Mutating a nanobody against a DUF5666 domain

The target is a DUF5666 domain-containing protein from an Acidobacteriota bacterium: MTRTLTAALVAVLTAGAAYAHHSYGAYYENQTITIEGTLETIRFANPHVIMTLRTDAQQLYTLEWQNLVQLRHGNVGPTTLKAGDRIVVIGSPPRDPSSHMITLLREISRPSDGWRWRRTTRQ

The starting nanobody, numbered sequentially along its chain: QVQLVESGGGLVQAGGSLRLSCAVSGRTVSNFAMGWFRQAPGKEREFVAGILRTSGTPYVADSAKGRFTISRDNAKNSVYLQMDSLKPEDTALYYCAALKDNIIINSRLADYVAYWGQGTQVTVSS

Computed backbone of the complex, before any changes:
């Protein structure tokens, strides 16, 4: 009985810590990876637009984009990307690669029609 | 067993050119996103250039843009790095890498590399 309660408490605390991964400290902020895959889901909402991307190796990555205000200034709306789009994404990798989370996106491109988005600080 | 063998390194004057080759054996080169990395003495290994598996889209580090070109030859099961306008700062041991998934990394994160070559030395004299 006591071991079961202890296990449940530990699982809850561990799950809570996992959900705090929105901190950029969980990422190599000054490094990038480039990944190509098929967009599966997109949740176009604050505080960040969240996408899932499936690679050819069938690995699912979670991509954390900008908030809605930032994206609207970049001419990105809720229909700009859709499930089934093949895209190439540049962003910062996680310190724990098993999390499959990518943030601080710098560029997204869709080769099929040449559509491209870049972070506003490019020169 | 997958093996990557680099060649084409050597001594060259500043402003000169070299072409590095990476021969892949054991698997087809098109099964991987491929990359070139380099390590200068006393420095961490850094990304130089990569080529995506499926699209073949190349990416080149900012320090090498306009000077280096990555290419792939599926018939020869090889990847190449054409290095032009070489500078003394390009002096390093150059490694070929086969990357996990369809990912090009801008770092030497070992968790994204499936196989490394042994490296070929490039020395650029002023």
């Amino acid at each position: 009985m006591t071991r079961t309660l202890t296990a449940a408490l530990v699982a809850v605390l561990t799950a809570g810590a996992a959900y705090a991964h929105h901190s950029y400290g969980a990422y190599y902020e000054n490094q990038t990876i480039t990944i190509e895959g098929t967009l599966e889901t997109i949740r176009f909402a604050n505080p960040h637009v969240i996408m899932t991307l499936r690679t050819d190796a069938q690995q699912l990555y979670t991509l954390e984009w900008q908030n809605l205000v930032q994206l609207r200034h970049g001419n990105v709306g809720p229909t700009t990307l859709k499930a089934g789009d093949r895209i190439v994404v540049i962003g910062s990798p996680p310190r724990d690669p098993s999390s499959h989370m990518i943030t601080l996106l710098r560029e997204i491109s869709r080769p099929s029609d040449g559509w491209r988005w870049r972070r506003t600080t490019r020169q | 067993q997958v093996q990557l063998v680099e060649s084409g390194g050597g001594l060259v004057q500043a402003g000169g050119s070299l072409r590095l080759s990476c021969a892949v054996s054991g698997r087809t080169v098109s099964n991987f996103a491929m990359g070139w990395f380099r390590q200068a003495p006393g420095k961490e290994r850094e990304f130089v250039a990569g080529i995506l598996r499926t699209s073949g889209t190349p990416y080149v580090a900012d320090s090498a843009k306009g000077r280096f070109t990555i290419s792939r030859d599926n018939a020869k099961n090889s990847v190449y790095l054409q290095m032009d306008s070489l500078k003394p700062e390009d002096t390093a041991l150059y490694y070929c890498a086969a990357l996990k998934d369809n990912i090009i990394i801008n770092s030497r994160l070992a968790d994204y590399v499936a196989y490394w070559g042994q490296g070929t030395q490039v020395t650029v004299s002023s």

Every structure here is computed, and the binding outcomes are judged from those predicted interfaces rather than measured.

Variant 1. Together, T54F and L109A render the binder neither more nor less potent in predicted binding. In CDR2, Thr54 gives up its hydrogen bond to the target's Asp56, and the phenylalanine lies against target Glu36 and Arg86 instead. In CDR3, shortening Leu109 removes its contacts with target Tyr28 and Pro93, while the binder's Asn102 settles closer to Glu36. Gains and losses may cancel, and the starting design remains the current lead.

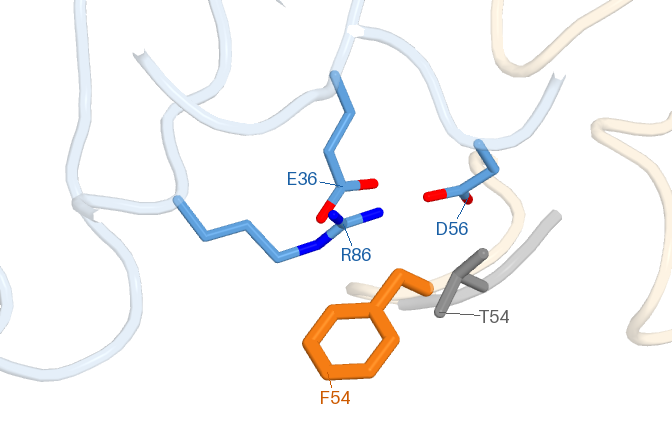
T54F beside target Glu36, Asp56 and Arg86, with the old side chain gray, the new one orange and the target's residues blue. The close-ups each come from a single predicted structure, whose polar contacts are dashed; the text counts only contacts that most of the models share.

Variant 2. With S107G and R108N, the binder's predicted association with the target seems to improve. Ser107 in CDR3 had hydrogen-bonded to Gln31 in a target loop, whereas glycine only grazes it. Next door, Arg108 had no lasting contact, and the asparagine now makes a backbone hydrogen bond to Gln31. The binder's Asn106 loses some packing against target Thr32. A flexible glycine may help position 108 take over the link to Gln31, though neither mutation is tested alone. Both go into the current lead.

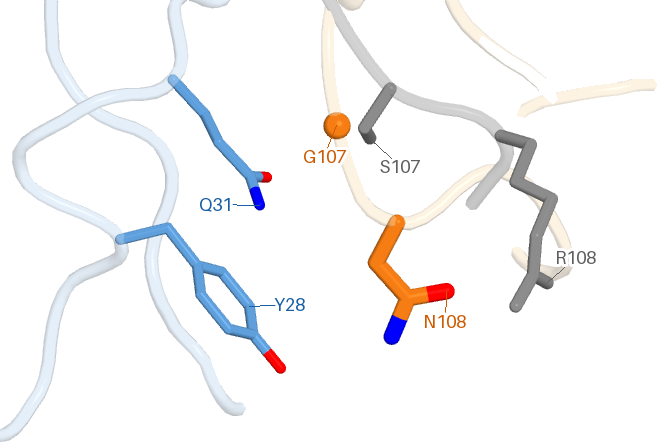
R108N and S107G near target Tyr28 and Gln31, with the old binder laid onto the new pose.

Variant 3. Introducing Y59Q and D101V sharply decreases the binder's predicted affinity. In the current lead, Tyr59 of CDR2 covers Thr34 and Ile90 on the target's strands, and Asp101 of CDR3 hydrogen-bonds to target Thr55. Glutamine lacks the broad aromatic face, and valine has no polar side chain. Either could be costly, but the variant cannot be placed reliably on the target, so there are no new contacts to read. Neither mutation is kept.

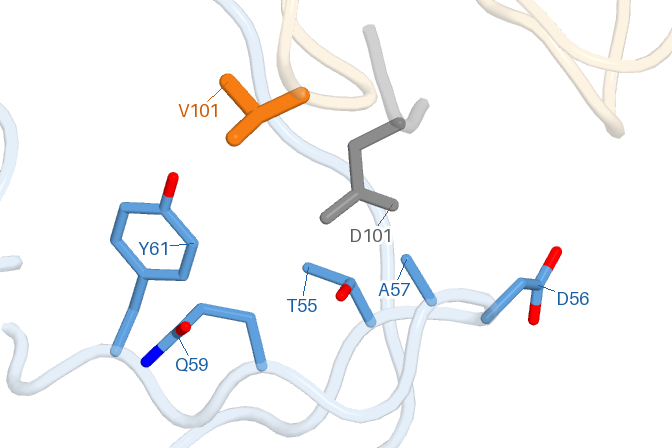
D101V with target Thr55, Asp56, Ala57, Gln59 and Tyr61.

Variant 4. Relative to the current lead, D101A is predicted to bind worse. Alanine loses the hydrogen bond and packing with target Thr55 and merely brushes target Tyr61. Contacts shift further along CDR3 too: Asn108 drops its bond to target Gln31 and Ile105 leaves target Pro93, although Asn106 and Leu109 gain some packing. This suggests that the polar aspartate helps hold the loop in place, and that its loss could also have hurt the valine variant. Asp101 stays.

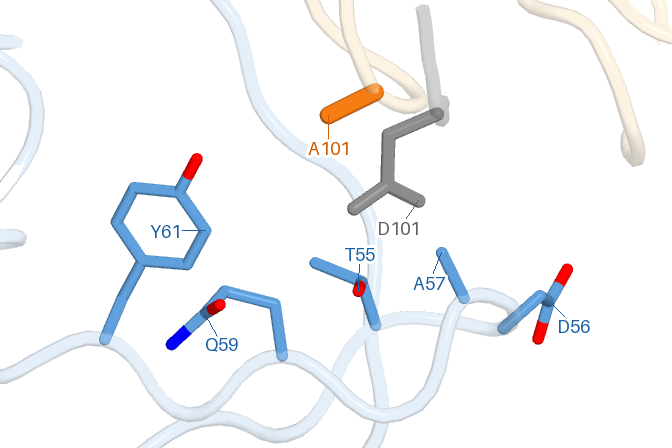
D101A with target Thr55, Asp56, Ala57, Gln59 and Tyr61.

Variant 5. In the double mutant L52Y and Y59M, predicted binding is greatly diminished. Both positions belong to CDR2 and face the target's strands, with Leu52 touching Thr34 and Val88, and Tyr59 touching Thr34 and Ile90. Tyrosine may be too bulky at 52, and a flexible methionine may be a poor substitute for the ring at 59. No trustworthy complex emerges to separate these possibilities, and the current lead is unchanged.

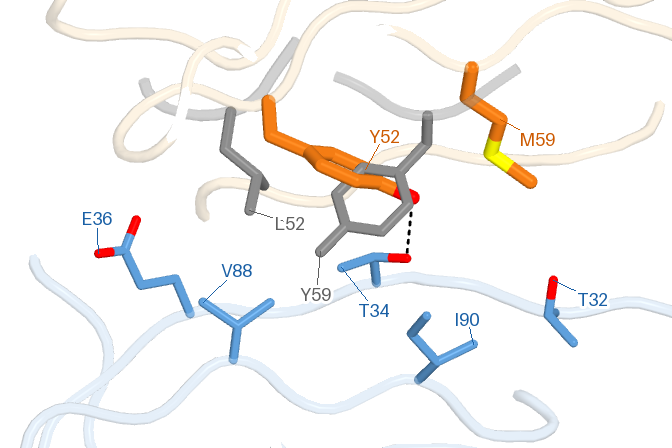
L52Y and Y59M facing target Thr32, Thr34, Glu36, Val88 and Ile90.

Variant 6. Consider N31S with I103V. Compared with the current lead, predicted affinity is raised. The binder's position 31, in CDR1, has no persistent target contact before or after. In CDR3, valine keeps isoleucine's contacts with target Ile33 and Ile35 but drops the one with Tyr61. Elsewhere, the binder's Leu52 gains contact with target Glu36, and its Arg53 loses a salt bridge to target Asp56. Valine retains the branched, hydrophobic shape suited to a strand surface, but the contacts do not clearly explain the gain or assign it to either mutation. Both are carried forward.

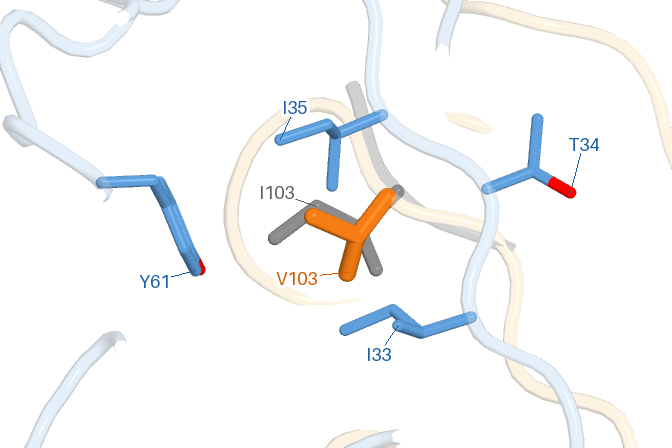
I103V against target Ile33, Thr34, Ile35 and Tyr61.

Variant 7. T54N renders the binder less potent at binding the target in the prediction. Thr54 both hydrogen-bonds to and nestles against Asp56 in a target loop. Asparagine keeps the hydrogen bond but not the packing, so polarity alone appears insufficient here. The phenylalanine tolerated in variant 1, alongside L109A, had brought packing of its own. The current lead keeps threonine.

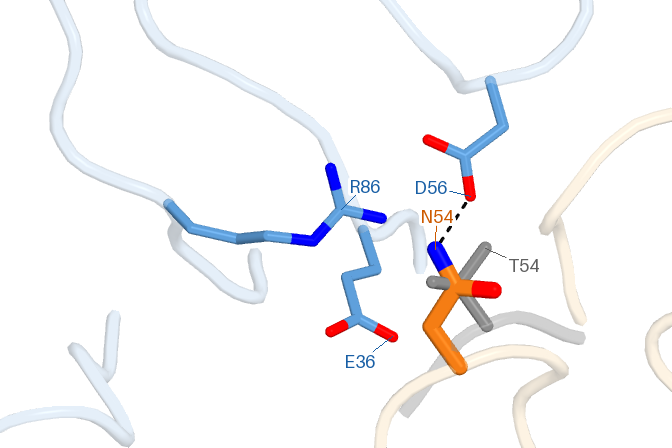
T54N near target Glu36, Asp56 and Arg86.

Variant 8. With Y59L and Y112F, the modelled association seems to deteriorate severely. Tyr59 had spanned target Thr34, Val88 and Ile90, while Tyr112 in CDR3 had rested against target Ile33 and Pro97. The mutations remove one aromatic ring and strip the hydroxyl from the other, and the prediction finds no convincing way to dock the result. Every variant that replaces Tyr59 has fared badly, which points to that ring, but each carries a second mutation. Both tyrosines stay.

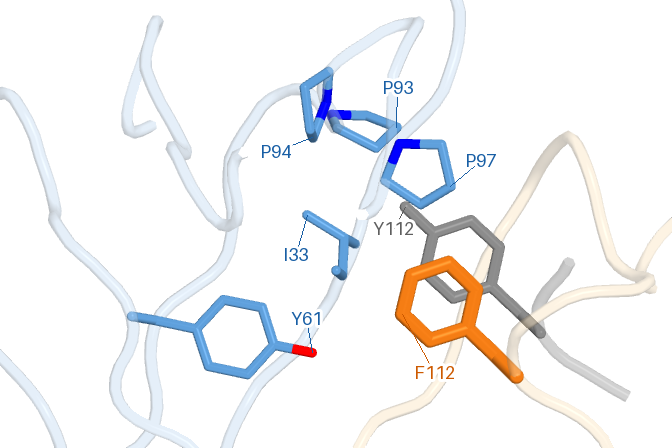
Y112F among target Ile33, Tyr61, Pro93, Pro94 and Pro97.

Variant 9. Introducing S55Y into CDR2 decreases the computed affinity. Ser55 hydrogen-bonds to target Glu36 through both backbone and side chain, and tyrosine trades those bonds for packing against target Glu36 and Pro111. Its neighbors rearrange: Arg53 regains the salt bridge to target Asp56, Thr54 switches its hydrogen bond from Asp56 to Glu36, and Leu52 loses touch with Glu36. A small hydroxyl residue seems to suit this carboxylate better than a large ring does, so serine is retained.

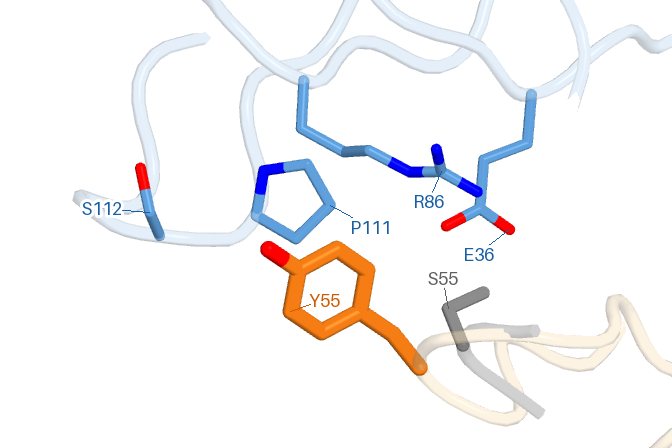
S55Y near target Glu36, Arg86, Pro111 and Ser112.

Variant 10. Relative to the current lead, L52V is predicted to bind far worse. Leu52 sits against target Glu36 and Val88, and with valine there is no dependable bound structure to inspect. Valine is shorter and branches closer to the backbone, so it may fail to reach across this surface. Together with the tyrosine variant, this hints that position 52 needs leucine's particular size and shape. The mutation is dropped.

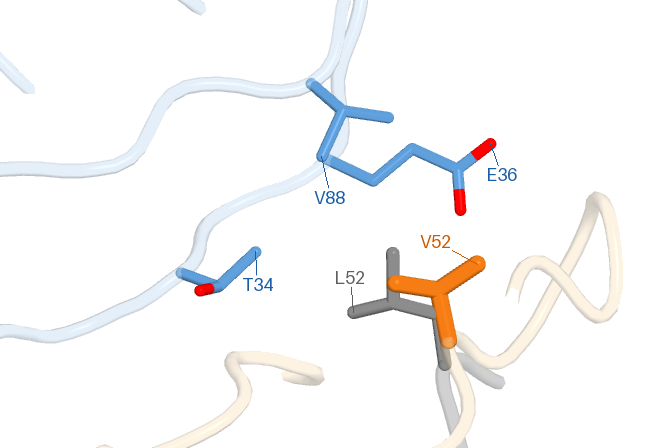
L52V facing target Thr34, Glu36 and Val88.

Variant 11. In mutant T54S, modelled binding is strongly diminished. Serine still hydrogen-bonds to target Asp56 but, like asparagine, no longer fits snugly against it. The binder's Leu52 also loses contact with target Glu36, while its Asp101 gains contact with target Gln59. Only a methyl group has gone, suggesting that nonpolar bulk here helps seat CDR2, though these modest changes do not fully explain so large a drop. Thr54 is kept.

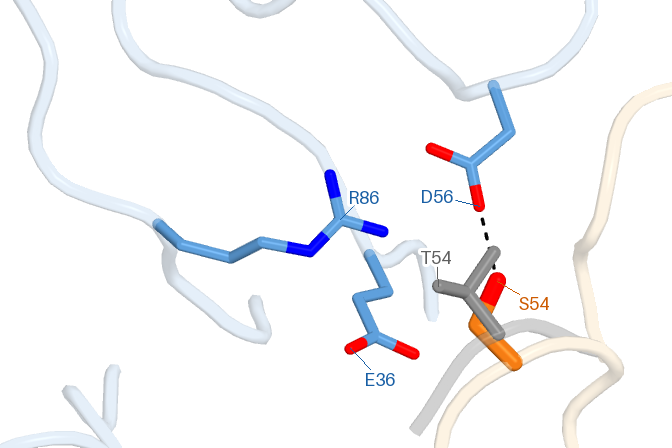
T54S near target Glu36, Asp56 and Arg86.

Variant 12. Consider N108S. Against the current lead, expected affinity is much lowered. The backbone hydrogen bond to target Gln31 disappears, and serine makes only glancing contact there. Within CDR3, Ile105 loses target Pro93 and Tyr112 loses target Ile33, while Leu109 moves against target Tyr28, Gln31 and Pro93. Asparagine may support a loop shape that serves several contacts at once, and the extra leucine packing evidently does not compensate. Asn108 remains.

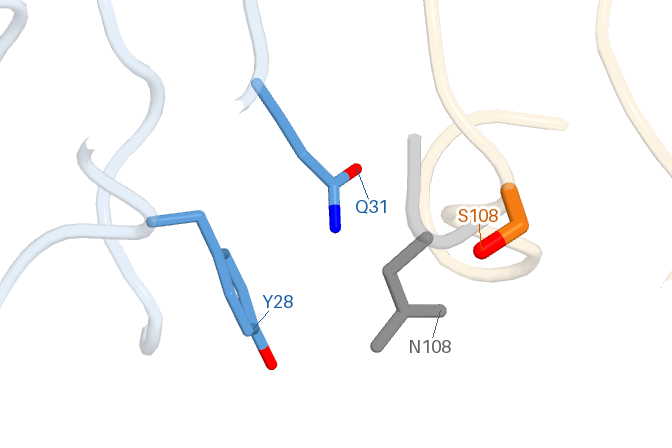
N108S beside target Tyr28 and Gln31.

Variant 13. R53L and V103P render the binder far less potent in predicted binding. Arg53 in CDR2 only skims target Asp56 and Ala57 in the current lead, whereas Val103 lies on target Ile33 and Ile35. The variant's placement is too uncertain to yield contacts. Proline could distort the stretch of CDR3 that pairs with the target's strand, but removing a positive charge near Asp56 might also matter. Neither is adopted.

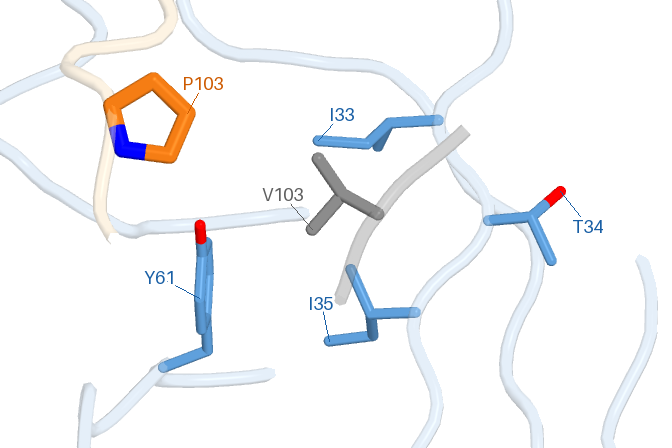
V103P near target Ile33, Thr34, Ile35 and Tyr61, with the variant laid onto the earlier design's pose.

Variant 14. With D111G, the predicted association seems to improve markedly. Asp111 in CDR3 had pressed against Pro97 in a target helix, and glycine hardly reaches it. Meanwhile, the binder's Asp101 gains contacts with target Gln59 and Tyr61. A carboxylate is a poor partner for a proline ring, so removing it may relieve an unfavorable contact, and glycine's flexibility may let the loop settle. This variant becomes the current lead.

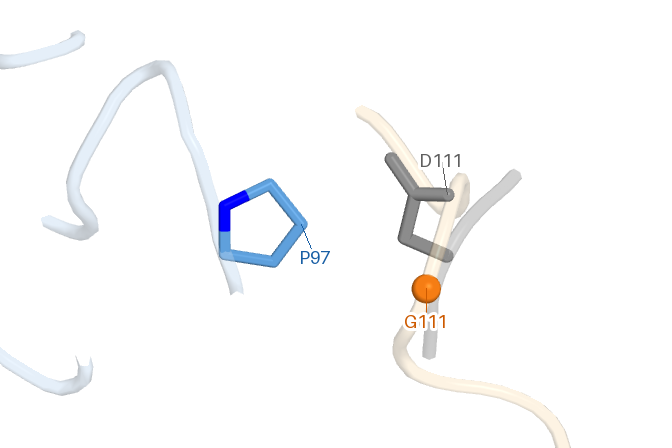
D111G next to target Pro97.

Variant 15. Introducing I105F greatly decreases the binder's expected affinity. Ile105, in the middle of CDR3, fits against target Ile33 and Pro93. Phenylalanine is also hydrophobic, but larger and flat, and no credible complex is predicted with it. Crowding is a plausible cause, especially since the binder's neighboring Ile104 and Asn106 make backbone bonds to the target. Isoleucine stays.

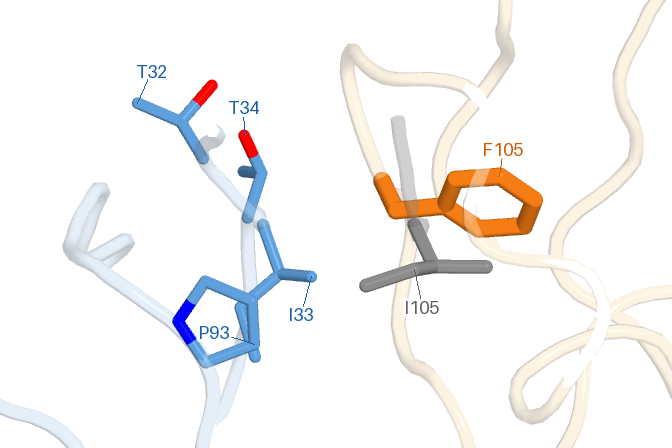
I105F among target Thr32, Ile33, Thr34 and Pro93.

Variant 16. Relative to the current lead, N102G is predicted to bind better. Asn102 in CDR3 had hydrogen-bonded to the backbone of target Glu36, and glycine only lightly touches target Thr34 and Ala57. However, the binder's Arg53 now makes a backbone hydrogen bond to Glu36. Removing the side chain may give CDR2 room to approach, exchanging one hydrogen bond for a better-placed one. The mutation is kept.

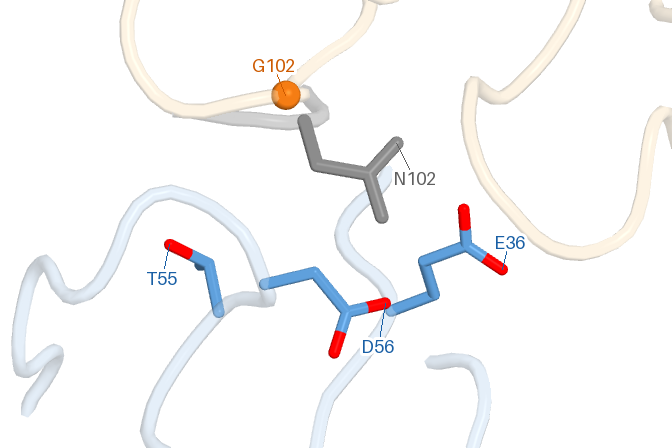
N102G near target Glu36, Thr55 and Asp56.

Variant 16 is the best design overall. It carries N31S, N102G, I103V, S107G, R108N and D111G, has a confidently modelled interface, and is predicted to bind far better than the starting nanobody.

Its sequence is: QVQLVESGGGLVQAGGSLRLSCAVSGRTVSSFAMGWFRQAPGKEREFVAGILRTSGTPYVADSAKGRFTISRDNAKNSVYLQMDSLKPEDTALYYCAALKDGVIINGNLAGYVAYWGQGTQVTVSS

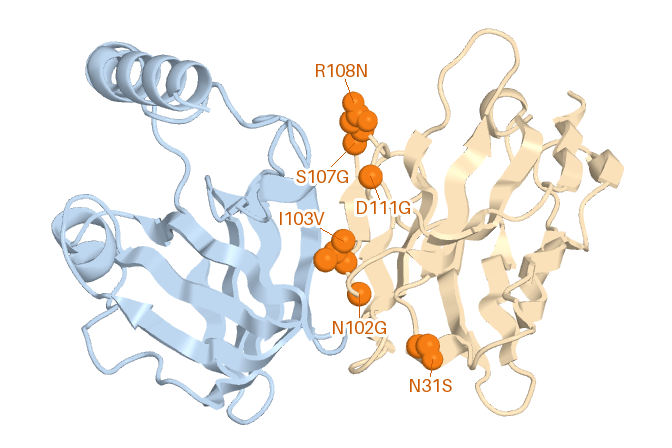
The whole final complex, with the target pale blue, the binder pale orange and the side chains that differ from the start as orange spheres.

For this target, the predictions favor a CDR3 that pairs with the strand running from Thr32 to Glu36. The binder's Ile104 and Asn106 supply backbone hydrogen bonds to target Thr34 and Thr32. Compact, branched hydrophobes at binder positions 103 and 105 cover target Ile33, Ile35, Tyr61 and Pro93, and Tyr112 meets target Ile33 and Pro97. Polar residues anchor either side: Asp101 at target Thr55 and Tyr61, and Asn108 at target Tyr28 and Gln31. Glycine is favored at binder positions 111 and 102, and at 107 in combination with Asn108.

In CDR2, the predictions favor leucine at 52 against target Val88, threonine at 54 against target Asp56, and serine at 55 to hydrogen-bond with target Glu36. Tyr59 also looks worth keeping, though it is only ever changed in double mutants.

The predictions argue against aromatic bulk at binder positions 55 and 105, shortening Leu52, Asp101 or Asn108, serine or asparagine at 54, and an aspartate at 111 against the target's Pro97. Proline at 103 is suspect too, though not tested alone. Even conservative swaps can be costly here, and some of the predicted gains come from taking a side chain away.